# Reviewing a minibinder against an Enterocloster relaxase-domain protein

The target is a relaxase/mobilisation nuclease domain-containing protein from Enterocloster, and the sequence used here may cover only one domain.

Target sequence: MNTSTAGPGIIIIPRQEFNSYAESRNLIEYITRSGKRSNQSEDLLIIGARGVQISQGIETVIHQFEHIQGMYKPRCHTYGRHCHHEFYCLKDTLVDLCPSLFDRENMKELAYRLSDVYWEKRHQVVYAVHCPDRNTGHYHIHFAVNSICLENGHKWNTTEVYRQKRERVLNDITMQLVEKLLND

The binder is a helical minibinder of 64 residues.

Starting sequence: MDEKRVIELMFVAFKKRVPKKMLPVGEKLFKKASGDIELAIEVMEFFLSPEQIEELLKEVEEKL

Predicted complex (target, then binder):
Amino acid sequence: MNTSTAGPGIIIIPRQEFNSYAESRNLIEYITRSGKRSNQSEDLLIIGARGVQISQGIETVIHQFEHIQGMYKPRCHTYGRHCHHEFYCLKDTLVDLCPSLFDRENMKELAYRLSDVYWEKRHQVVYAVHCPDRNTGHYHIHFAVNSICLENGHKWNTTEVYRQKRERVLNDITMQLVEKLLND
Amino acid sequence: MDEKRVIELMFVAFKKRVPKKMLPVGEKLFKKASGDIELAIEVMEFFLSPEQIEELLKEVEEKL
């Protein structure tokens, strides 16, 4: 049962904080399955990013995050997080009711559209689609969000009010794509 | 209990409560789930809060 809002998915903000360049790197490497202990690479379906040059590789993306974090250094290094982890969990009911959503091209489109929630606020974001258990269909879309807005240095807001607002927008985007696919 | 009548009453009550912008996709999803009450309830969870679903189900029960 969805405990926060109605919708085809829920957004979870883990309690772990990422309060350094190293921890920010660790989050990016974790969700993209590019870290030293990346035994979970079998569940990685898609990666993408906004505001960074992911085609040049994950190391470049990490350095681009760090550049923005360093540009506003007193706020970032002195007073908190460098990066935030959020992930969106699709309800498995959609696998039965709209199976085409889970085709690679459509899931890539979904993840791209969902990432606008972060990029419209000009926070760099890396996203990755995981399916930990192909038999159950538990699709998670992970976001590693730069804490620092690249335009003005403001920090990403993780208050419960804003989490609920993001969840609602993410769910609206999901249902828009589902509607398009059901009309096919 | 006539399952088809229950689902029909649920559909009417569902359409009254779904946000207008979501009604087209809500109807399509509900119809795909209309053979199974439990699945229809899961579809309603995409659009309605637990409180709204509780109120909906009480309305359906009263009309049976």
């Amino acid at each position: 049962m969805n405990t926060s809002t109605a919708g085809p998915g829920i957004i979870i903000i883990p309690r772990q904080e990422f309060n350094s360049y190293a921890e920010s790197r660790n989050l990016i490497e974790y969700i993209t399955r590019s870290g030293k202990r990346s035994n979970q690479s079998e569940d990685l379906l898609i990666i993408g990013a906004r505001g960074v040059q992911i085609s040049q590789g994950i190391e470049t993306v990490i350095h681009q995050f760090e550049h923005i974090q360093g540009m506003y250094k007193p706020r970032c290094h002195t007073y908190g997080r460098h990066c935030h982890h959020e992930f969106y969990c699709l309800k498995d009911t959609l696998v039965d009711l709209c199976p085409s959503l889970f085709d690679r091209e459509n899931m890539k489109e979904l993840a791209y559209r969902l990432s606008d929630v972060y990029w419209e606020k000009r926070h760099q974001v890396v996203y990755a689609v995981h399916c930990p258990d192909r038999n159950t269909g538990h699709y998670h879309i992970h976001f590693a969000v730069n804490s620092i807005c690249l335009e003005n240095g403001h920090k990403w807001n993780t208050t419960e009010v804003y989490r609920q607002k993001r969840e609602r927008v993410l769910n609206d985007i999901t249902m828009q794509l589902v509607e398009k696919l059901l009309n096919d | 209990m006539d399952e088809k009548r229950v689902i029909e009453l649920m559909f009417v009550a569902f359409k009254k409560r779904v946000p207008k912008k979501m009604l087209p996709v809500g109807e399509k999803l509900f119809k795909k789930a209309s053979g199974d009450i439990e699945l229809a309830i899961e579809v309603m969870e995409f659009f309605l809060s637990p409180e709204q679903i509780e109120e909906l189900l009480k309305e359906v029960e009263e009309k049976l």

The site on the target combines helical residues, including T93, L94, L97, D172, M175, V178, E179, L182 and N183, with loop residues such as G7, P8 and K91. The binder meets it with helices 2 and 3. Each step alters the parent sequence, meaning the best design so far, and is compared with it. Every structure, and every gain, loss or tie described here, is a computational estimate rather than a measurement.

## Step 1: V43E+F46Y

Both positions lie in binder helix 3. V43 grazes the target's L97, while F46 rests against G7, P8, K91, T93 and L94 and shares a backbone hydrogen bond with G7. Predicted affinity decreases sharply, and the pair is dropped. The complex cannot be modelled reliably. A charge beside a hydrophobic leucine is a plausible cause, but this step cannot separate the two substitutions.

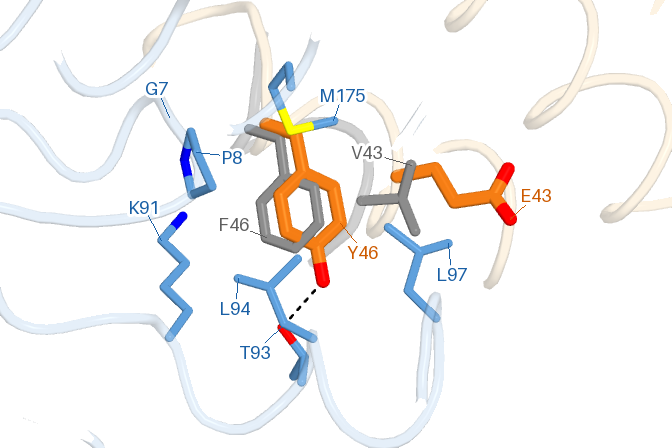
V43E+F46Y near target G7, P8, T93, L94 and L97, with old side chains in gray, new ones in orange and target residues in blue. These views use one predicted model apiece and draw its polar contacts as dashes; the text counts only contacts that most of the models share.

## Step 2: P50S

P50, in binder helix 4, makes no lasting contact with the target. The substitution is predicted to be neutral and is not kept. Serine only brushes the target's S4, so the position probably lies too far out to matter.

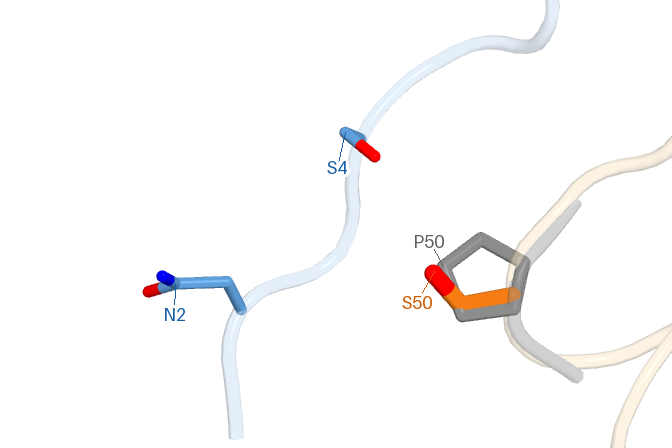
P50S with target N2 and S4.

## Step 3: F46Y

This time the F46 ring, lying between the target's G7 loop and L94, is changed alone. The variant scores level with the parent sequence, so F46 stays. Tyrosine retains most of the packing, reaches L97, and hydrogen bonds to T93 and the L94 backbone. Those bonds may merely repay the cost of taking a hydroxyl out of water. The result points to V43E, alone or in combination, as the problem in step 1.

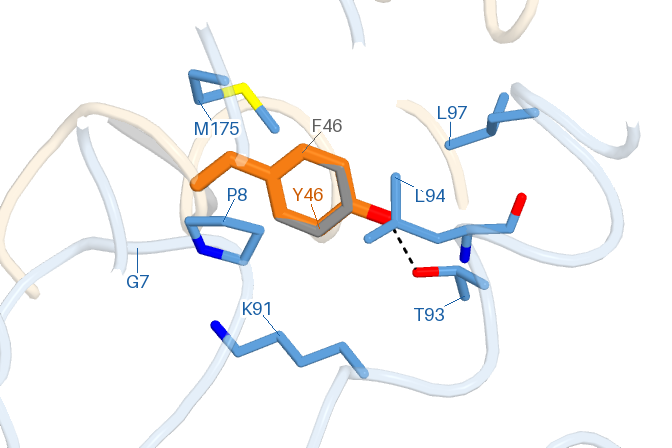
F46Y among target G7, P8, K91, T93, L94, L97 and M175.

## Step 4: K28Q

In binder helix 2, K28 lies against the target's L182 and hydrogen bonds to N183. Predicted affinity is essentially unchanged, and lysine is retained. Glutamine reproduces both interactions, suggesting that a long side chain with a polar tip suffices, charged or not.

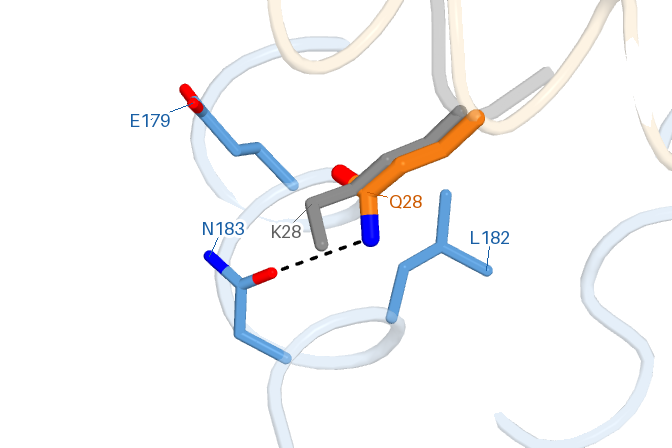
K28Q beside target E179, L182 and N183.

## Step 5: L39P

L39, in binder helix 3, lightly contacts the target's T93 and L97. Proline here is predicted to impair binding and is discarded. No dependable binding mode emerges. Proline lacks a backbone NH and restricts backbone geometry, so it may distort the helix as well as removing leucine's hydrophobic surface.

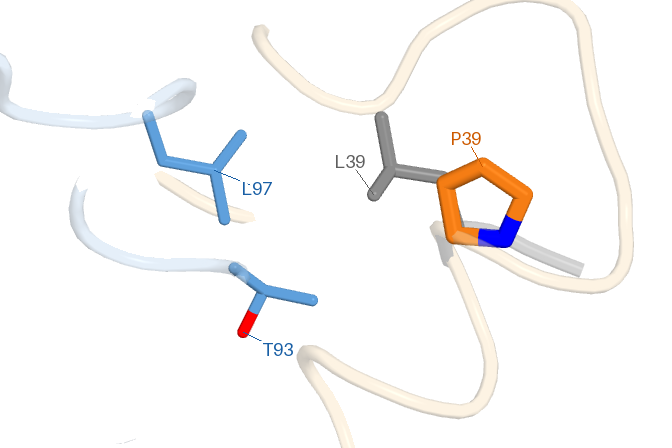
L39P near target T93 and L97.

## Step 6: F47Y

F47, also in binder helix 3, sits against the target's M175. The tyrosine variant scores far below the parent sequence and is rejected. Its placement on the target is uncertain, so contacts offer no explanation. One possibility is that the hydroxyl enters a tight, nonpolar space with no hydrogen-bonding partner.

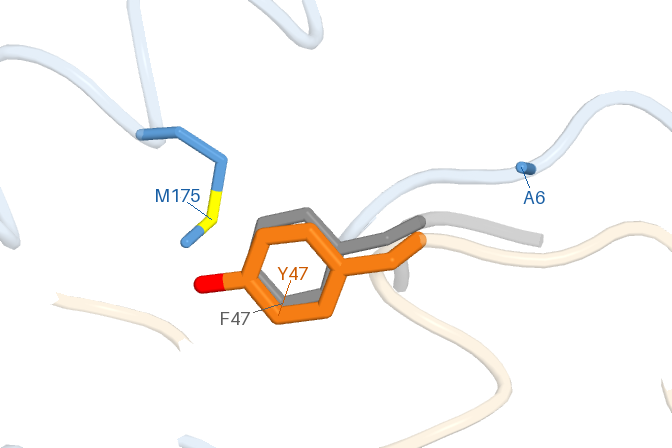
F47Y with target A6 and M175.

## Step 7: M22Q

From binder helix 2, M22 leans on the target's D172 and M175. The predicted effect is neutral, leaving the parent sequence in place. Glutamine holds no stable target contact, although binder V43 now settles against L97. Either methionine contributes little or that gain offsets the loss.

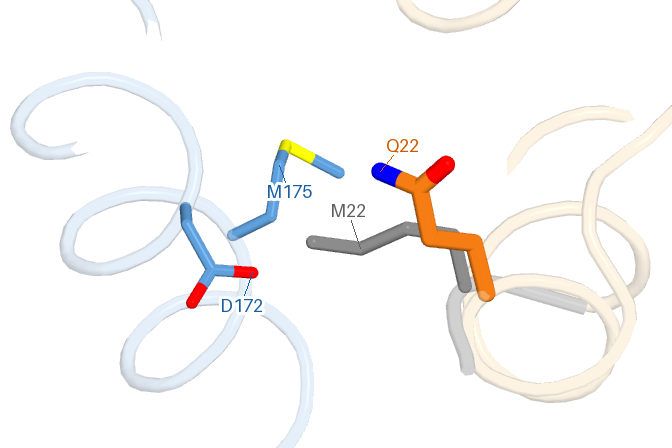
M22Q near target D172 and M175.

## Step 8: M22Y

The same methionine, over the target's D172 and M175, now becomes tyrosine. Predicted affinity increases, and M22Y enters the parent sequence. Tyrosine preserves the packing against both residues and adds a hydrogen bond to D172. A rigid ring carrying a donor seems to suit this boundary between nonpolar and acidic surface, offering a combination that neither methionine nor glutamine achieves.

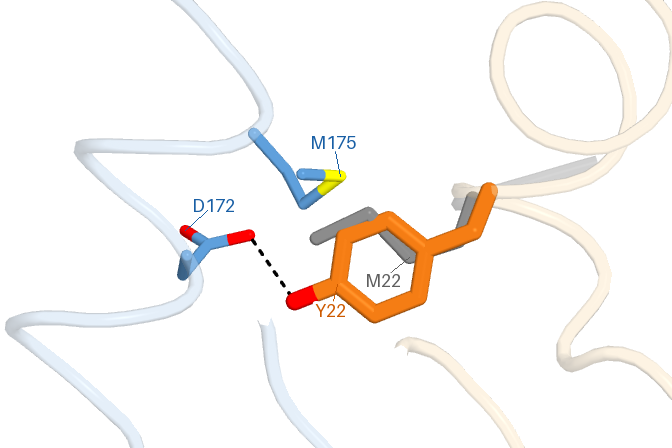
M22Y near target D172 and M175.

## Step 9: F47I

Isoleucine replaces the binder's F47 ring, which contacts the target's M175. The substitution is predicted to be deleterious and is not adopted. I47 still meets M175, but its neighbours rearrange. Binder E42 trades its hydrogen bond to T93 for simple packing, F46 gives up T93 and gains M175, L39 gains T93, and Y22 stops packing against D172. Together with step 6, this suggests that phenylalanine's particular shape helps seat the surrounding interface.

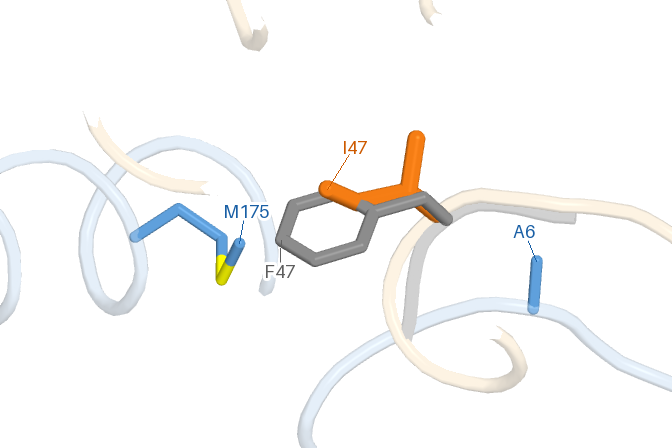
F47I with target A6 and M175.

## Step 10: K32R+F46M

K32, in binder helix 2, lies across the target's L97 and L182, while F46 in helix 3 covers G7, P8, K91, T93 and L94. The pair is predicted to improve binding, and both are carried forward.

Arginine keeps lysine's packing and adds a hydrogen bond to the L97 backbone. Methionine keeps the backbone bond to G7 and most of the packing, releasing K91 and reaching M175. Elsewhere, binder A33 gains contact with L97, and E45 loses its backbone bond to G7. Arginine's hydrogen bond and methionine's flexible fit could each help, but neither is tested alone.

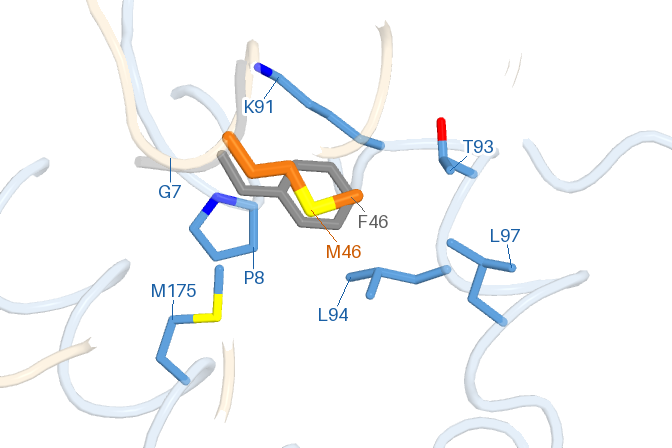
F46M among target G7, P8, K91, T93, L94, L97 and M175.

## Step 11: M46Q

The binder's new M46 contacts target G7, P8, T93, L94 and M175. With glutamine, predicted affinity decreases steeply, so methionine remains. Q46 hydrogen bonds to T93 but no longer packs against P8 or L94. Binder V25 also loses M175, while L29 gains L94 and E45 regains its bond to G7. The pocket apparently needs a substantial nonpolar body, which phenylalanine, tyrosine and methionine all supply and glutamine does not.

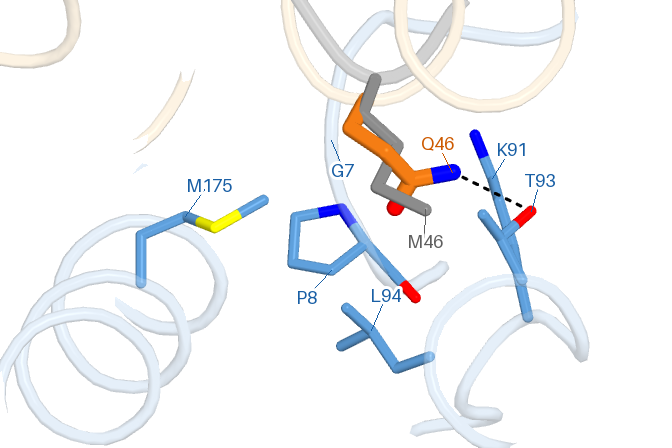
M46Q among target G7, P8, K91, T93, L94 and M175.

## Step 12: E42V+L48R

E42, in binder helix 3, hydrogen bonds to and rests on the target's T93. L48, in the following loop, just reaches A6. This variant scores well below the parent sequence, a large drop, and is set aside. No trustworthy model of the complex results. Valine cannot make the T93 bond, and arginine may disturb local packing, but the damage cannot be assigned to either one.

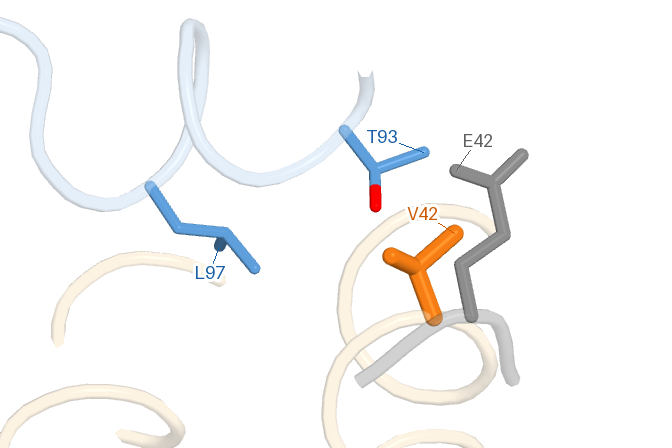
E42V near target T93 and L97.

## Step 13: E45Q

E45, in binder helix 3, skims the target's T5, A6, G7 and K91. Removing its charge is predicted to be neutral, and glutamate stays. Glutamine makes the same faint contacts, so any attraction to K91 probably counts for little.

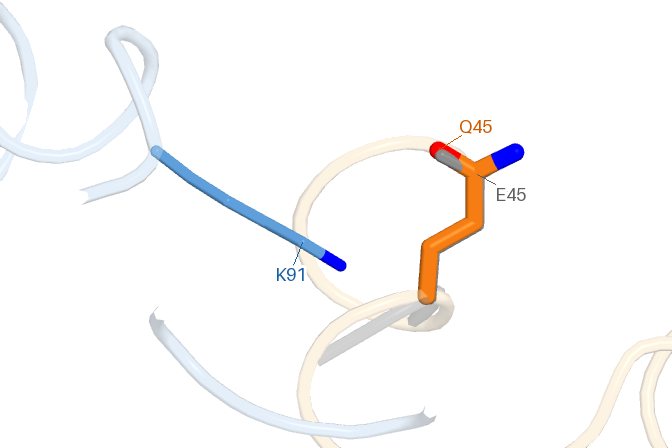
E45Q beside target K91.

## Step 14: P24N

P24, in binder helix 2, has only a glancing contact with the target's E179. Asparagine is predicted to be beneficial and joins the parent sequence. N24 packs against E179 and hydrogen bonds to it, plausibly because its amide offers the carboxylate a donor that proline lacks. Removing a helical proline may also ease the backbone.

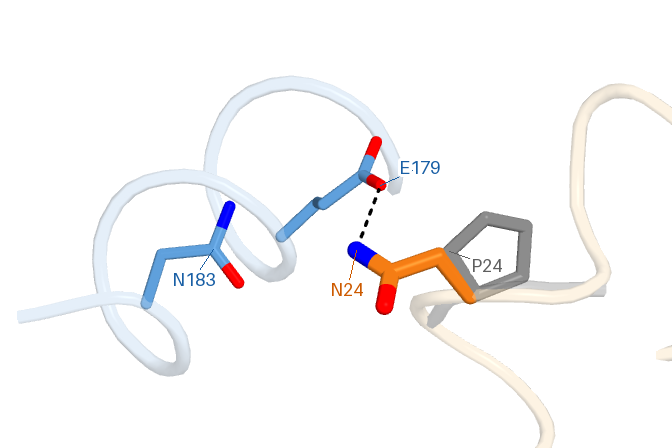
P24N with target E179 and N183.

## Step 15: Q52E

Q52, in binder helix 4, has no persistent target contact. Predicted affinity holds steady, and the substitution is not retained. Glutamate likewise stays clear of the target, which likely explains why its charge makes little difference.

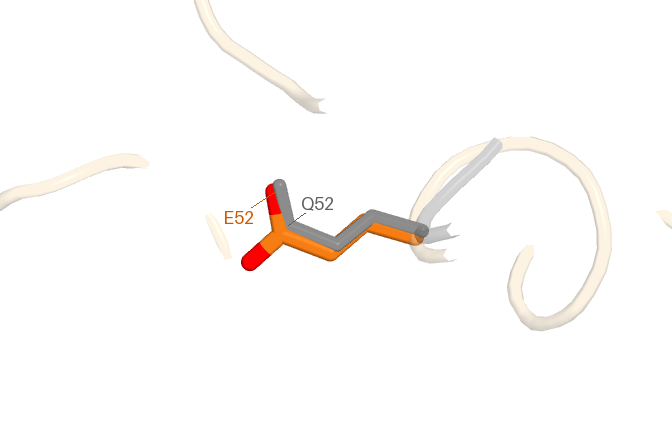
Q52E, with no target residue close enough to be drawn.

## Step 16: P50S+K58R

Both positions are in binder helix 4, where P50 now brushes the target's S4 and K58 makes no regular contact. The pair scores about the same as the parent sequence, which stands. Neither new side chain engages the target consistently, in keeping with a helix that lies mostly outside the interface.

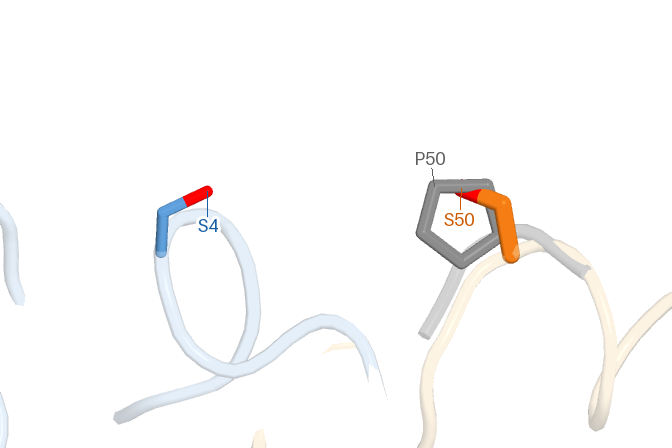
P50S near target S4.

## The resulting design

The best design carries M22Y+P24N+K32R+F46M. It scores far above the starting sequence, and its interface is modelled with confidence.

Final sequence: MDEKRVIELMFVAFKKRVPKKYLNVGEKLFKRASGDIELAIEVMEMFLSPEQIEELLKEVEEKL

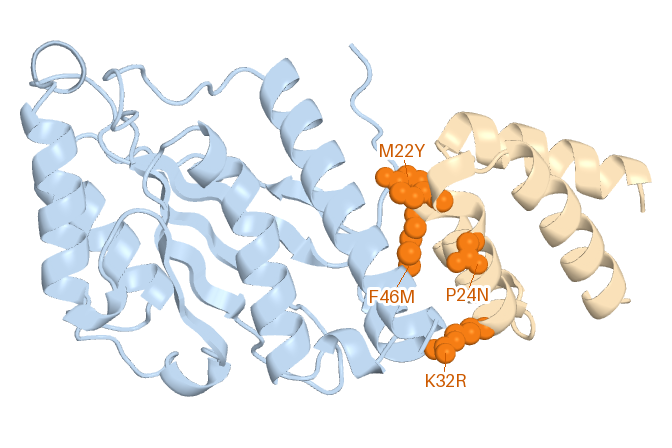
The final complex, with the target in pale blue, the binder in pale orange and side chains that differ from the start as orange spheres.

## What this target wants from a binder

The predictions favor a hydrophobic centre bordered by hydrogen bonds. Binder V25, L29, A33, L39, M46 and F47 together cover the target's L94, L97, M175, V178 and L182. Position 46, which also bonds through its backbone to G7, suits a large, mostly nonpolar side chain: phenylalanine and tyrosine are comparable, and methionine is favored when introduced with R32. Position 47 prefers phenylalanine to either tyrosine or isoleucine.

At the border, the models favor donors facing the target's acidic residues: Y22 at D172, alongside the K21 salt bridge, and N24 at E179. R32 bonds to the L97 backbone and E42 to T93, although neither contribution is isolated. Position 28, against L182, accepts lysine or glutamine, and the substitutions tried at 45, 50, 52 and 58 make little predicted difference.

The predictions argue against glutamine at 46, proline at 39 and, less directly, an acidic residue at 43 or the E42V+L48R pair. Added hydrogen bonds accompany the predicted gains where the existing packing largely survives, but one does not rescue a variant that gives up nonpolar contact at the centre.